Student: The target is recombination endonuclease VII from Nocardia, possibly one domain of it: MHRYGITRDQYEQLYDQQGGICRICGHPPEGRPLVVDHCHLSDPVRVRALLCANCNAALGLLREDPAVMVRAAEYIGSQLAA
The starting binder is an antibody Fv, heavy-chain and light-chain: VH: QVQLQESGPGLVKPSETLSLTCTVSGGSVGARFVTWGWIRQPPGKGLEWIGSIFNNKVTNYNPSLKSRVTISVDTSKNQFSLKMNSMTAADTAVYYCARDSDNDYFYFGDDYDLYFAYWGQGTLVTVSS VL: QSALTQPPSVSGAPGQRVAISCTGSSADFESFGGVHWYQQLPRTAPKLLIYGGDERPSGVPDRFSGSQSGTSASLVITGLQPEDEADYFCQSFDNTLDAAVFGTGTKVTVL

Here is the predicted structure of the unmutated complex.
């Protein structure tokens, strides 16, 4: 079974709502278009936003775990003081 | 019916810059969320993707060529262009311009894909040594 | 320097079946869109023949079919016709390199 994305019109709507930038980092994309991020836990699959490839990959690498993401931010913040 | 036509010099001297233009008809080069690309084929060899430009501004280049390639769009002339610096004999090839598909869907992030549904006729560029 | 591997040539008599393999790394095939195929008739530009592993654009006869599994993809031509004599290239998008990657090409000869 072919997995669905979103229509071109839906992509355009999200793109315009976000001003052509990644919903997480706020930067325009480089190399690849903004990618469609989704939550596959819902039925039907729920689209969350458009993200740059790096932010999309980062969510996956951190297992979409907010607690881990908070700890990563705190870790980095403590290193800046050094 | 989108149609593409390459134009530019057939002969380039070593170390010089190649400049090719693709003229688009039957559609707009400025169409949103469309990818325009350049692909080349050395004589008797296979196809090599050079690079692409999405939505008139997001460029992506073959890593082996990236340092010397620039792709740009001119909406006023309905054209997009390839510039490639520091040409050598190894760059002798037929150069094609191309456009992605009319696909009405954008797939999820780890399903990103790129393929070319429309092609120009190709133009031979010979780099004399 | 990555390229997908294809046999240099295959041949068949009219009406027969030929198959062209395309192999690469798992990164070359991880895309949901799959492997794409182009037909290049002599002295012409490539033409999209199969996309997304098994989809045919409008106007492509159903005697052309594609499939993929693991790090391998296949293009099958049934009922081989003289006009099918051409070069065939597979292509994927490598999501690690952020690059379109073409196969080495296969010449199909109709005997």
């Amino acid at each position: 079974m072919h997995r669905y994305g979103i229509t071109r019109d839906q992509y355009e709507q999200l793109y315009d709502q976000q001003g052509g930038i990644c919903r997480i980092c706020g930067h325009p994309p480089e190399g690849r278009p903004l990618v469609v991020d989704h939550c596959h836990l819902s039925d039907p699959v729920r689209v969350r936003a458009l993200l740059c490839a790096n932010c999309n990959a980062a969510l996956g690498l951190l297992r979409e775990d907010p607690a881990v993401m908070v700890r990563a931010a705190e870790y980095i913040g403590s290193q800046l003081a050094a | 019916q989108v149609q593409l036509q390459e134009s530019g010099p057939g002969l380039v001297k070593p170390s010089e810059t190649l400049s090719l233009t693709c003229t688009v008809s039957g559609g707009s080069v400025g169409a949103r969320f469309v990818t325009w690309g350049w692909i080349r084929q050395p004589p008797g060899k296979g196809l090599e993707w050079i690079g692409s430009i999405f939505n008139n501004k997001v460029t992506n280049y073959n890593p082996s060529l990236k340092s010397r390639v620039t792709i740009s769009v001119d909406t006023s002339k309905n054209q997009f262009s390839l510039k490639m610096n520091s040409m050598t004999a190894a760059d002798t090839a037929v150069y094609y311009c191309a456009r992605d598909s009319d696909n009405d869907y954008f797939y999820f992030g780890d399903d990103y894909d790129l393929y070319f549904a429309y092609w120009g006729q190709g133009t031979l560029v010979t780099v004399s040594s | 320097q990555s390229a997908l591997t294809q046999p240099p040539s295959v041949s068949g008599a009219p009406g027969q079946r030929v198959a062209i393999s395309c192999t690469g790394s798992s990164a070359d095939f991880e895309s949901f869109g799959g492997v794409h195929w182009y037909q290049q008739l002599p002295r012409t530009a490539p033409k999209l023949l199969i996309y997304g592993g098994d989809e045919r654009p409008s106007g492509v006869p159903d005697r052309f079919s594609g499939s993929q599994s693991g790090t391998s993809a296949s293009l099958v031509i049934t009922g081989l016709q003289p006009e099918d004599e051409a070069d065939y290239f597979c292509q994927s998008f490598d999501n690690t390199l952020d690059a379109a990657v073409f196969g080495t090409g296969t010449k199909v000869t109709v005997l």
Where does it sit on the target?

Tutor: On the target's N-terminal stretch (M1 to T7), the helix face with R8, Y11, E12, Y15 and D16, the P29–L34 loop, and strand residues V36, H38 and V47. Heavy-chain CDR-H3 covers the first stretch and the strands, CDR-H1 the helix, CDR-H2 the loop, and the light-chain mostly R32. Numbering simply counts along each chain. Structures and effects alike are computed, not measured: each effect comes from comparing how a prediction model scores the interfaces. Whether any version really binds is unknown.

Student: The first step joins heavy-chain F33→E (CDR-H1) + heavy-chain T59→R (CDR-H2) + light-chain N95→Y (CDR-L3). What is its effect?

Tutor: Strongly negative, so the template stays. F33 packs on target Y11, E12 and Y15, T59 only grazes G31, and N95 hydrogen-bonds to R32. Afterwards none of the three has a reliably placed contact. Glutamate gives up the aromatic ring and brings negative charge near E12, a likely problem, but the three effects can't be separated.

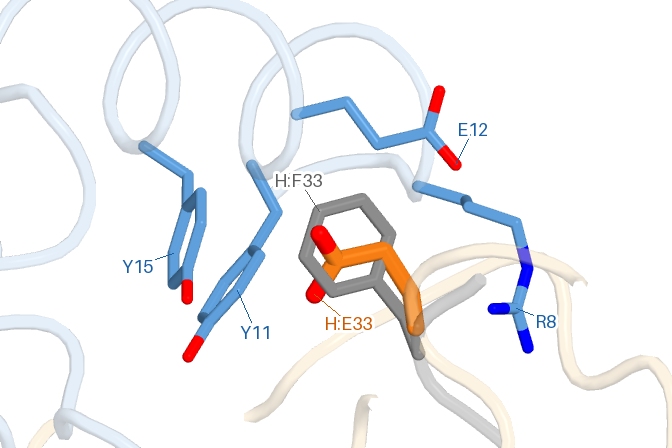
Close-up of heavy-chain F33→E with target R8, Y11, E12 and Y15; the old side chain is gray, the new one orange and the target blue. Here and below, any dashes link polar atoms that lie close in one sampled model; some don't hold up in repeat predictions, and the text doesn't count them.

Student: Next, heavy-chain Y105→N + F108→W, both in CDR-H3, with light-chain F32→Y in CDR-L1?

Tutor: The calculation is neutral, and the template is unchanged. W108 keeps everything F108 packs on (Y4, G5, V36, H38, V45 and V47) and adds I6. Residues 105 and 32 touch the target only lightly before and after. Tryptophan is also large and aromatic, which probably explains why it fits here.

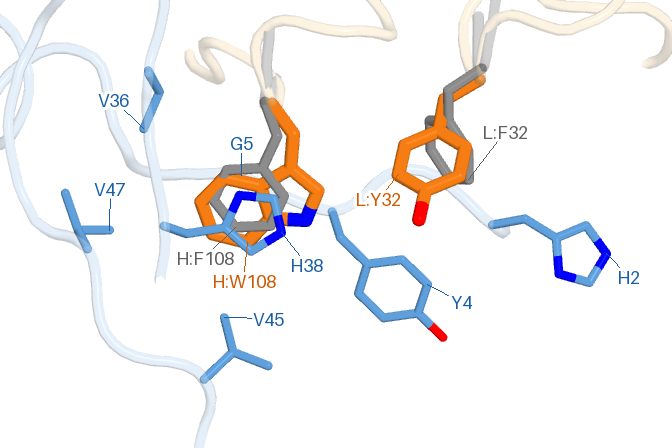
Close-up of heavy-chain F108→W and light-chain F32→Y with target H2, Y4, G5, V36, H38, V45 and V47.

Student: What about three CDR-H3 substitutions, heavy-chain F106→W + F108→G + Y112→D?

Tutor: This scores below the template, which stays. F106 packs on R8 and Y11, F108 fills the pocket around Y4 and V36, and Y112 lies on R32 and P33. The model can't place any of the replacements with confidence. Glycine has no side chain to fill that pocket, a plausible part of the loss, though no single substitution can be blamed.

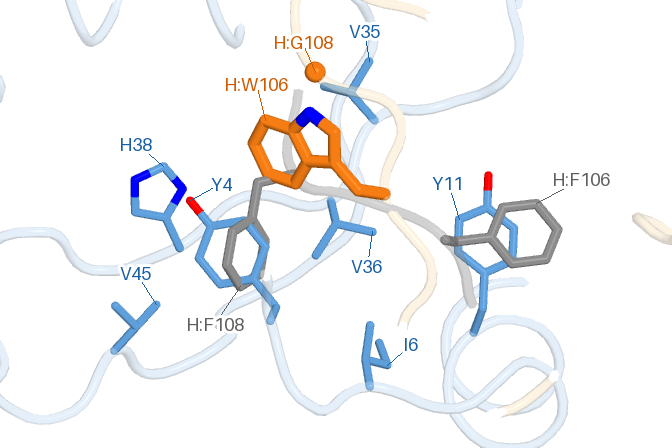
Close-up of heavy-chain F106→W and F108→G with target Y4, I6, Y11, V35, V36, H38 and V45.

Student: And heavy-chain F33→P + F108→Y?

Tutor: Strongly disfavored, so neither is kept. Both phenylalanines pack broadly, F33 on the helix and F108 on Y4, G5 and the strands, and neither replacement gets a dependable position. Proline lacks the aromatic ring, and tyrosine brings a polar group into a largely nonpolar pocket. Either could contribute; the pair doesn't say which.

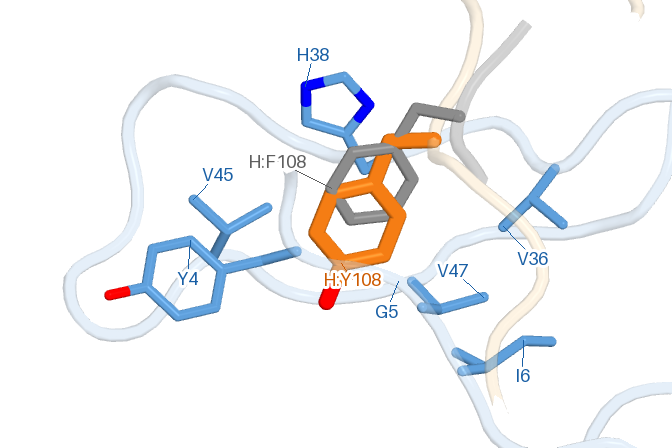
Close-up of heavy-chain F108→Y with target Y4, G5, I6, V36, H38, V45 and V47.

Student: Then heavy-chain V34→Q (CDR-H1) + heavy-chain Y107→L (CDR-H3) + light-chain F32→Q (CDR-L1)?

Tutor: No real change is predicted, and the template stands. All three original residues make only light contact. L107 and light-chain Q32 now both pack on target Y4, while Q34 has no lasting contact. Elsewhere light-chain D98 loses its packing on R32, and heavy-chain D110 gains a backbone hydrogen bond to R32. Small gains and losses seem to offset each other.

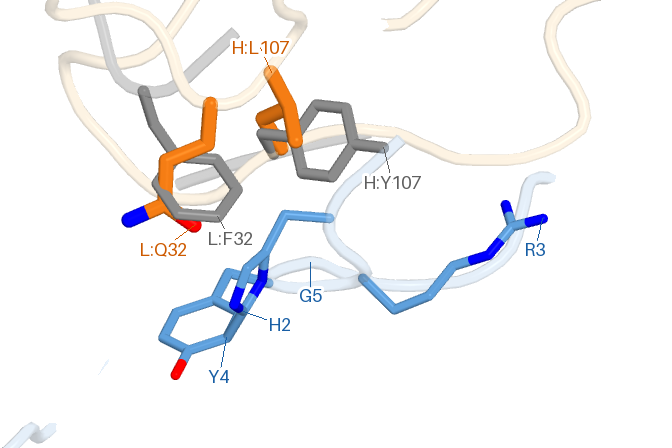
Close-up of heavy-chain Y107→L and light-chain F32→Q with target H2, R3, Y4 and G5.

Student: Now a single one: heavy-chain R32→K in CDR-H1.

Tutor: It scores level with the template and isn't carried forward. R32 forms salt bridges with E12 and D16, and so does K32. The packing on E12 goes, while a backbone hydrogen bond to R8 appears. Positive charge is probably what matters opposite these two acids, and lysine supplies it too.

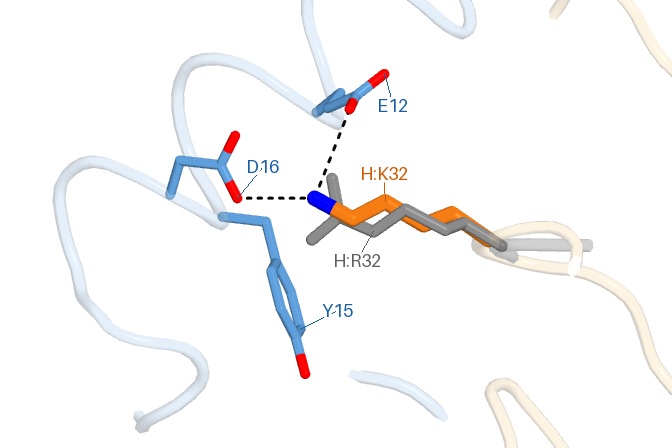
Close-up of heavy-chain R32→K with target E12, Y15 and D16.

Student: Another single substitution, heavy-chain Y107→W in CDR-H3?

Tutor: The predicted effect is positive, and W107 enters the template. Y107 only brushes R3, Y4, G5 and V36; W107 packs on P33 and its backbone hydrogen-bonds with V36. Light-chain F93 also gains packing on R32, while heavy-chain V58 loses its own. A larger aromatic surface against proline is a reasonable explanation.

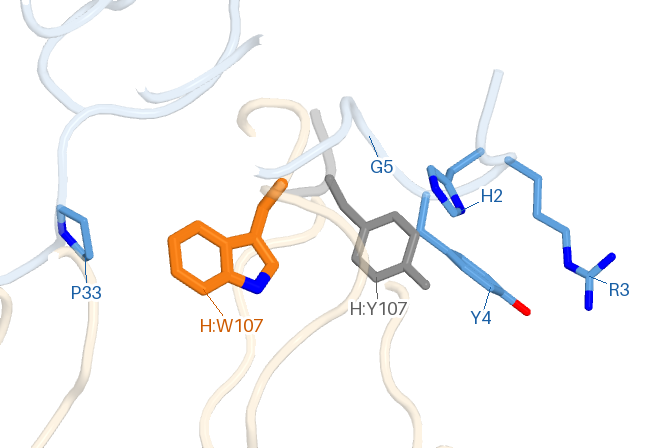
Close-up of heavy-chain Y107→W with target H2, R3, Y4, G5 and P33.

Student: On that new template, heavy-chain F33→L + light-chain N95→Y?

Tutor: Below the template, so both are dropped. L33 still packs on Y11 and E12 but loses Y15, and light-chain Y95 loses the hydrogen bond N95 makes to R32. Several contacts with G31 and Y4 elsewhere in the heavy-chain go as well. Leucine is greasy but not aromatic, which may matter between two tyrosines; the share due to N95→Y is unknown.

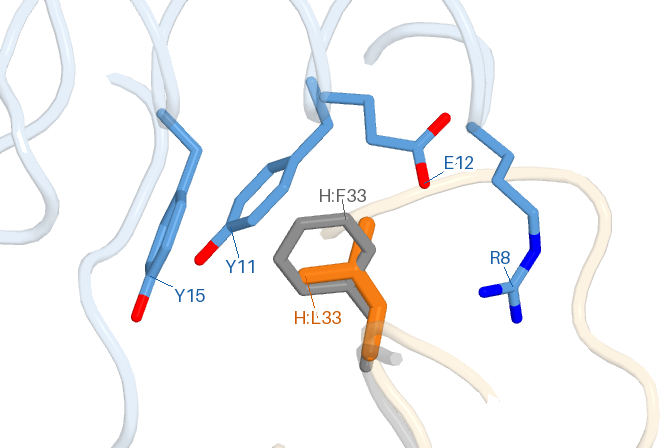
Close-up of heavy-chain F33→L with target R8, Y11, E12 and Y15.

Student: Heavy-chain D104→W + G109→V, both in CDR-H3?

Tutor: Far below the template, which is kept. W104 does pack on R8, where D104 made only light contact. But V109 loses the backbone hydrogen bond G109 shares with V36, and nearby F106 and W107 lose their packing on R8 and P33. Valine's added bulk may disturb the loop, though D104→W could be responsible too.

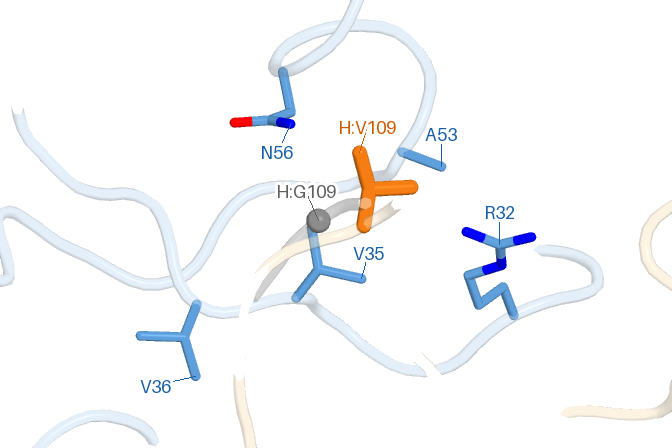
Close-up of heavy-chain G109→V with target R32, V35, V36, A53 and N56.

Student: Heavy-chain V34→R (CDR-H1) + heavy-chain F108→W (CDR-H3) + light-chain G34→W (CDR-L1)?

Tutor: Neutral by the calculation; none is adopted. W108 packs on I6 and V47 as well as Y4, G5, V36 and H38, giving up V45. Light-chain W34 finds H2, where glycine touched nothing. Against that, R34 brings positive charge close to target R8, and light-chain F93 loses its packing on R32. The like charges may cancel some of the gain.

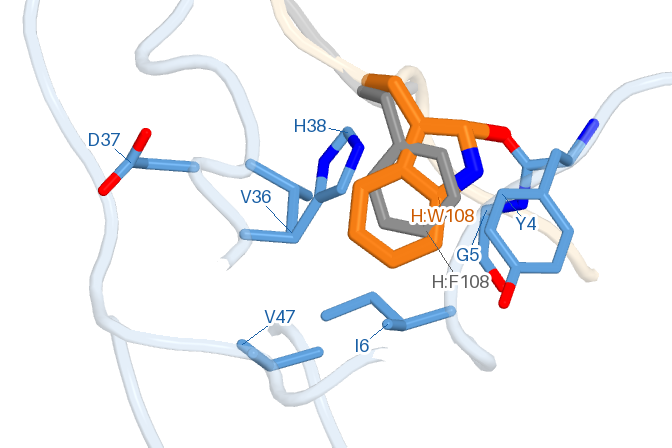
Close-up of heavy-chain F108→W with target Y4, G5, I6, V36, D37, H38 and V47.

Student: Heavy-chain F33→Y alone, then. It adds just one hydroxyl.

Tutor: Yet it is strongly disfavored, and F33 remains. Y33 keeps the packing on Y11, E12 and Y15 and even gains a hydrogen bond to D16. Meanwhile neighboring R32 loses its packing and salt bridge with E12. The extra polar group may upset that charge pairing, but the contacts don't fully explain so large a drop.

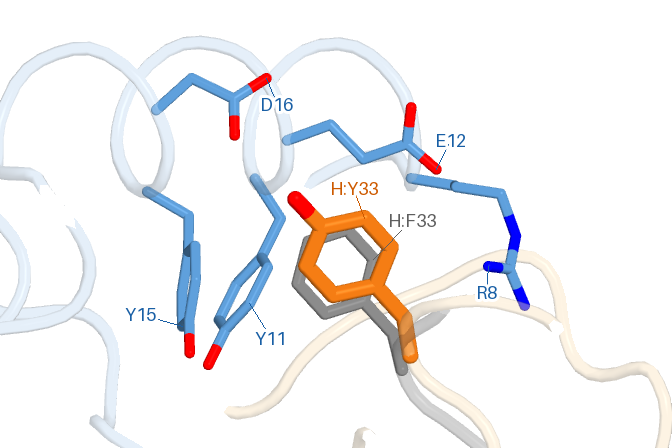
Close-up of heavy-chain F33→Y with target R8, Y11, E12, Y15 and D16.

Student: In CDR-H2, heavy-chain K57→E + N60→Q?

Tutor: This pair scores above the template, and both substitutions are carried forward. K57 only skims Y15, whereas E57 hydrogen-bonds to it and packs on P29. N60 packs on G31; the side chain of Q60 hydrogen-bonds to G31's backbone instead. V58 also shifts, gaining R32 and P33 and losing E30. New polar contacts probably help, but the pair isn't resolved into separate effects.

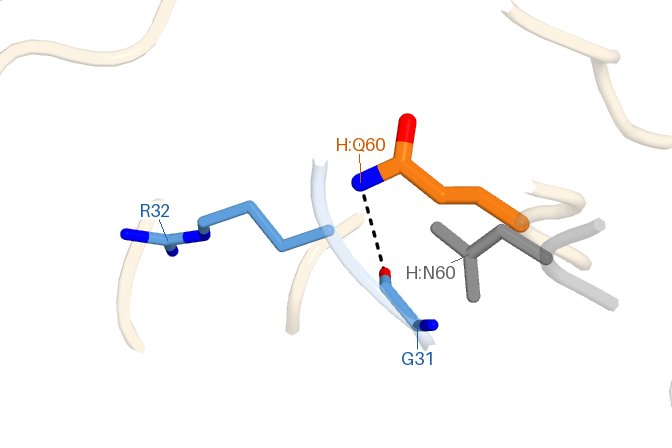
Close-up of heavy-chain N60→Q with target G31 and R32.

Student: On this newer template, heavy-chain R32→K + light-chain D54→H (CDR-L2) + light-chain D98→Q (CDR-L3)?

Tutor: It scores below, so the template holds. K32 again keeps the salt bridges to E12 and D16, and light-chain residue 54 has no steady contact either way. Light-chain D98 loses its salt bridge with R32, and Q98 merely packs there. Losing a negative charge opposite an arginine is the likeliest reason, since R32→K was neutral alone on an earlier template, but D98→Q isn't tested by itself.

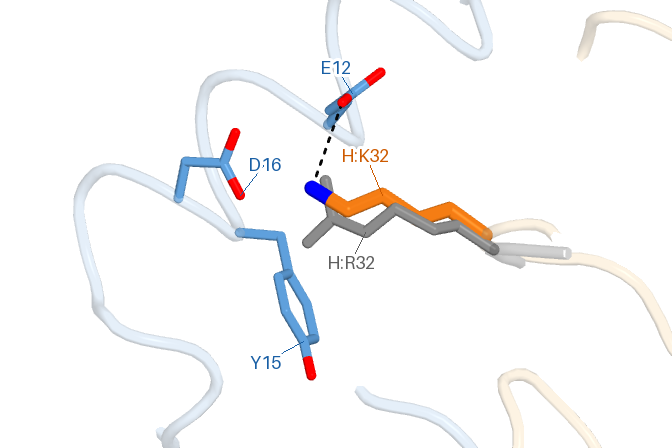
Close-up of heavy-chain R32→K with target E12, Y15 and D16.

Student: Heavy-chain Y105→V (CDR-H3) + light-chain E55→H (CDR-L2)?

Tutor: Essentially no change, and the template stays. Y105 packs on R3 and Y4, while V105 packs on G5. Light-chain E55 touches M1 slightly, and H55 has no lasting contact. One nonpolar contact seems to stand in for another.

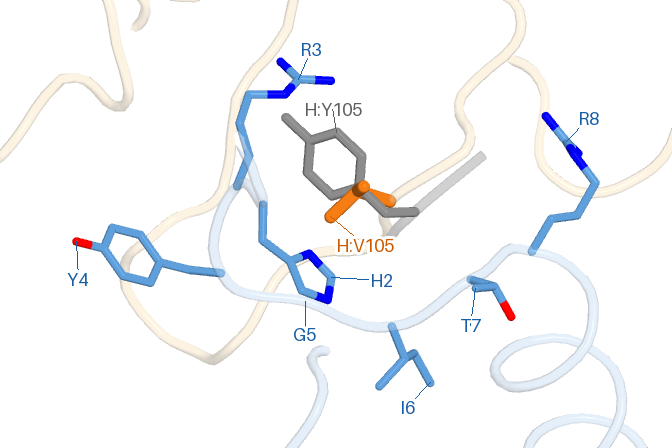
Close-up of heavy-chain Y105→V with target H2, R3, Y4, G5, I6, T7 and R8.

Student: Does the earlier trio, heavy-chain V34→R + heavy-chain F108→W + light-chain G34→W, behave the same way now that E57 and Q60 are present?

Tutor: No, this time the effect is positive, and all three join the template. W108 packs on M1, G5, I6, V36, H38 and V47, and its side chain hydrogen-bonds to H2's backbone. Light-chain W34 packs on R3 and Y4. R34 still sits near R8 with like charge, but D104 now forms a salt bridge with R8, which may offset the repulsion. The same trio was neutral before, so its value appears to depend on its surroundings, and no member earns the credit alone.

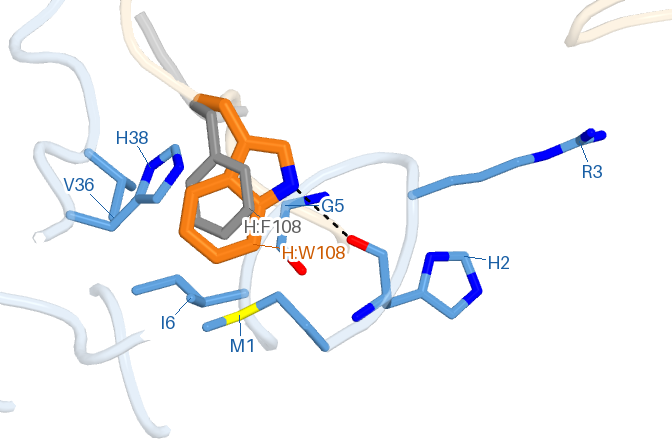
Close-up of heavy-chain F108→W with target M1, H2, R3, G5, I6, V36 and H38.

Student: Heavy-chain N55→R (CDR-H2) + D110→I (CDR-H3)?

Tutor: Far below the template, which is unchanged. N55 hydrogen-bonds to Y15, and D110 barely reaches N56. Neither new residue can be placed with any certainty. Losing the small polar partner of Y15 may be part of it, but the two substitutions aren't separated.

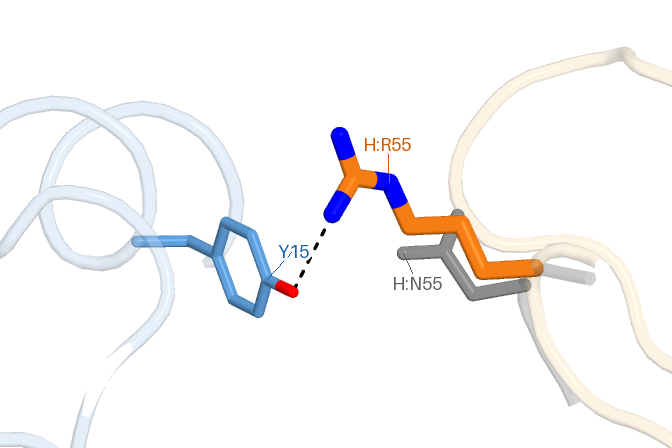
Close-up of heavy-chain N55→R with target Y15.

Student: Heavy-chain F33→P (CDR-H1) + heavy-chain Y105→I (CDR-H3) + light-chain D98→G (CDR-L3)?

Tutor: Strongly negative, and none is kept. P33 retains a backbone hydrogen bond to R8 and packs on R8 and Y11, but loses E12 and Y15. I105 packs only on G5, where Y105 covers H2, Y4, I6 and T7. Light-chain G98 has no charge with which to hold R32. Lost aromatic surface and lost charge both fit the drop, in unknown proportions.

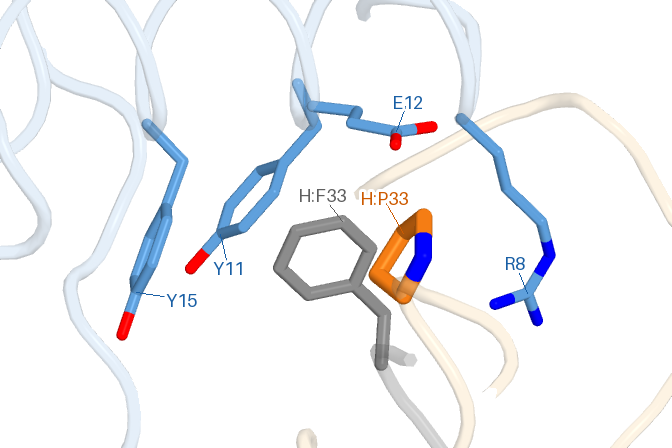
Close-up of heavy-chain F33→P with target R8, Y11, E12 and Y15.

Student: And heavy-chain F106→W in CDR-H3, on its own?

Tutor: It is disfavored, so F106 stays. W106 itself loses nothing: it still packs on R8 and Y11 and pairs through its backbone with I6, adding G5. The cost shows up next door, where W107 loses its backbone hydrogen bond with V36 and W108 loses M1 and the bond to H2's backbone. The larger ring may push its neighbors out of place.

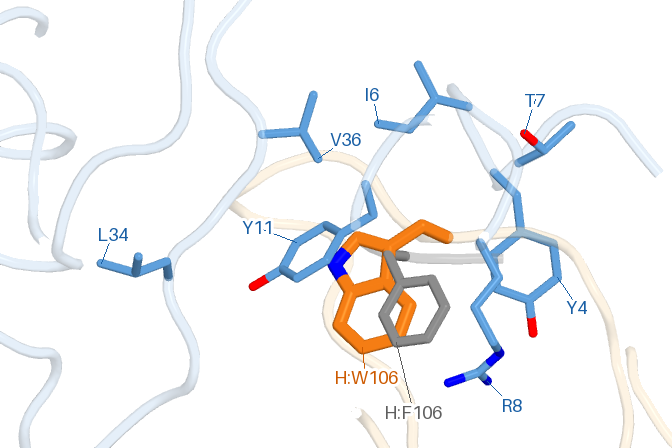
Close-up of heavy-chain F106→W with target Y4, I6, T7, R8, Y11, L34 and V36.

Student: Which version is best overall, then?

Tutor: The template holding heavy-chain V34→R + K57→E + N60→Q + Y107→W + F108→W and light-chain G34→W, which is predicted to be far better than the start: VH: QVQLQESGPGLVKPSETLSLTCTVSGGSVGARFRTWGWIRQPPGKGLEWIGSIFNNEVTQYNPSLKSRVTISVDTSKNQFSLKMNSMTAADTAVYYCARDSDNDYFWWGDDYDLYFAYWGQGTLVTVSS VL: QSALTQPPSVSGAPGQRVAISCTGSSADFESFGWVHWYQQLPRTAPKLLIYGGDERPSGVPDRFSGSQSGTSASLVITGLQPEDEADYFCQSFDNTLDAAVFGTGTKVTVL

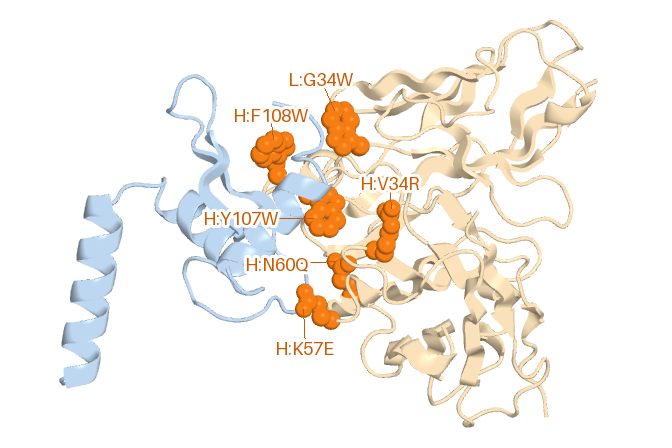
The whole final complex, with the target pale blue, the binder pale orange and the side chains that differ from the start shown as orange spheres.

Student: What does this target want from a binder?

Tutor: The predictions favor phenylalanine at heavy-chain 33, against Y11, E12 and Y15. Tyrosine alone scores far below it, and glutamate, leucine and proline appear only in losing combinations. Beside it, position 32 needs positive charge for E12 and D16, from arginine or lysine.

In CDR-H3, the predictions favor phenylalanine at 106 and tryptophan at 107, each supported by a single substitution. A large aromatic suits 108: tryptophan is neutral or better in its combinations, while glycine and tyrosine occur only in losing ones. Position 105 looks more tolerant. Leaving G109 alone seems prudent, though valine was tried only alongside D104→W.

Around the P29–P33 loop and Y15, polar side chains at heavy-chain 55, 57 and 60 look useful, with less certainty because the evidence comes from pairs. On the light-chain, an acid at 98 suits R32, since both replacements sit in losing combinations, and tryptophan at 34 may help by covering R3 and Y4.

What to avoid is trimming or adding polarity to the aromatic core, removing charges that face opposite charges, and assuming a substitution keeps its value when its surroundings change.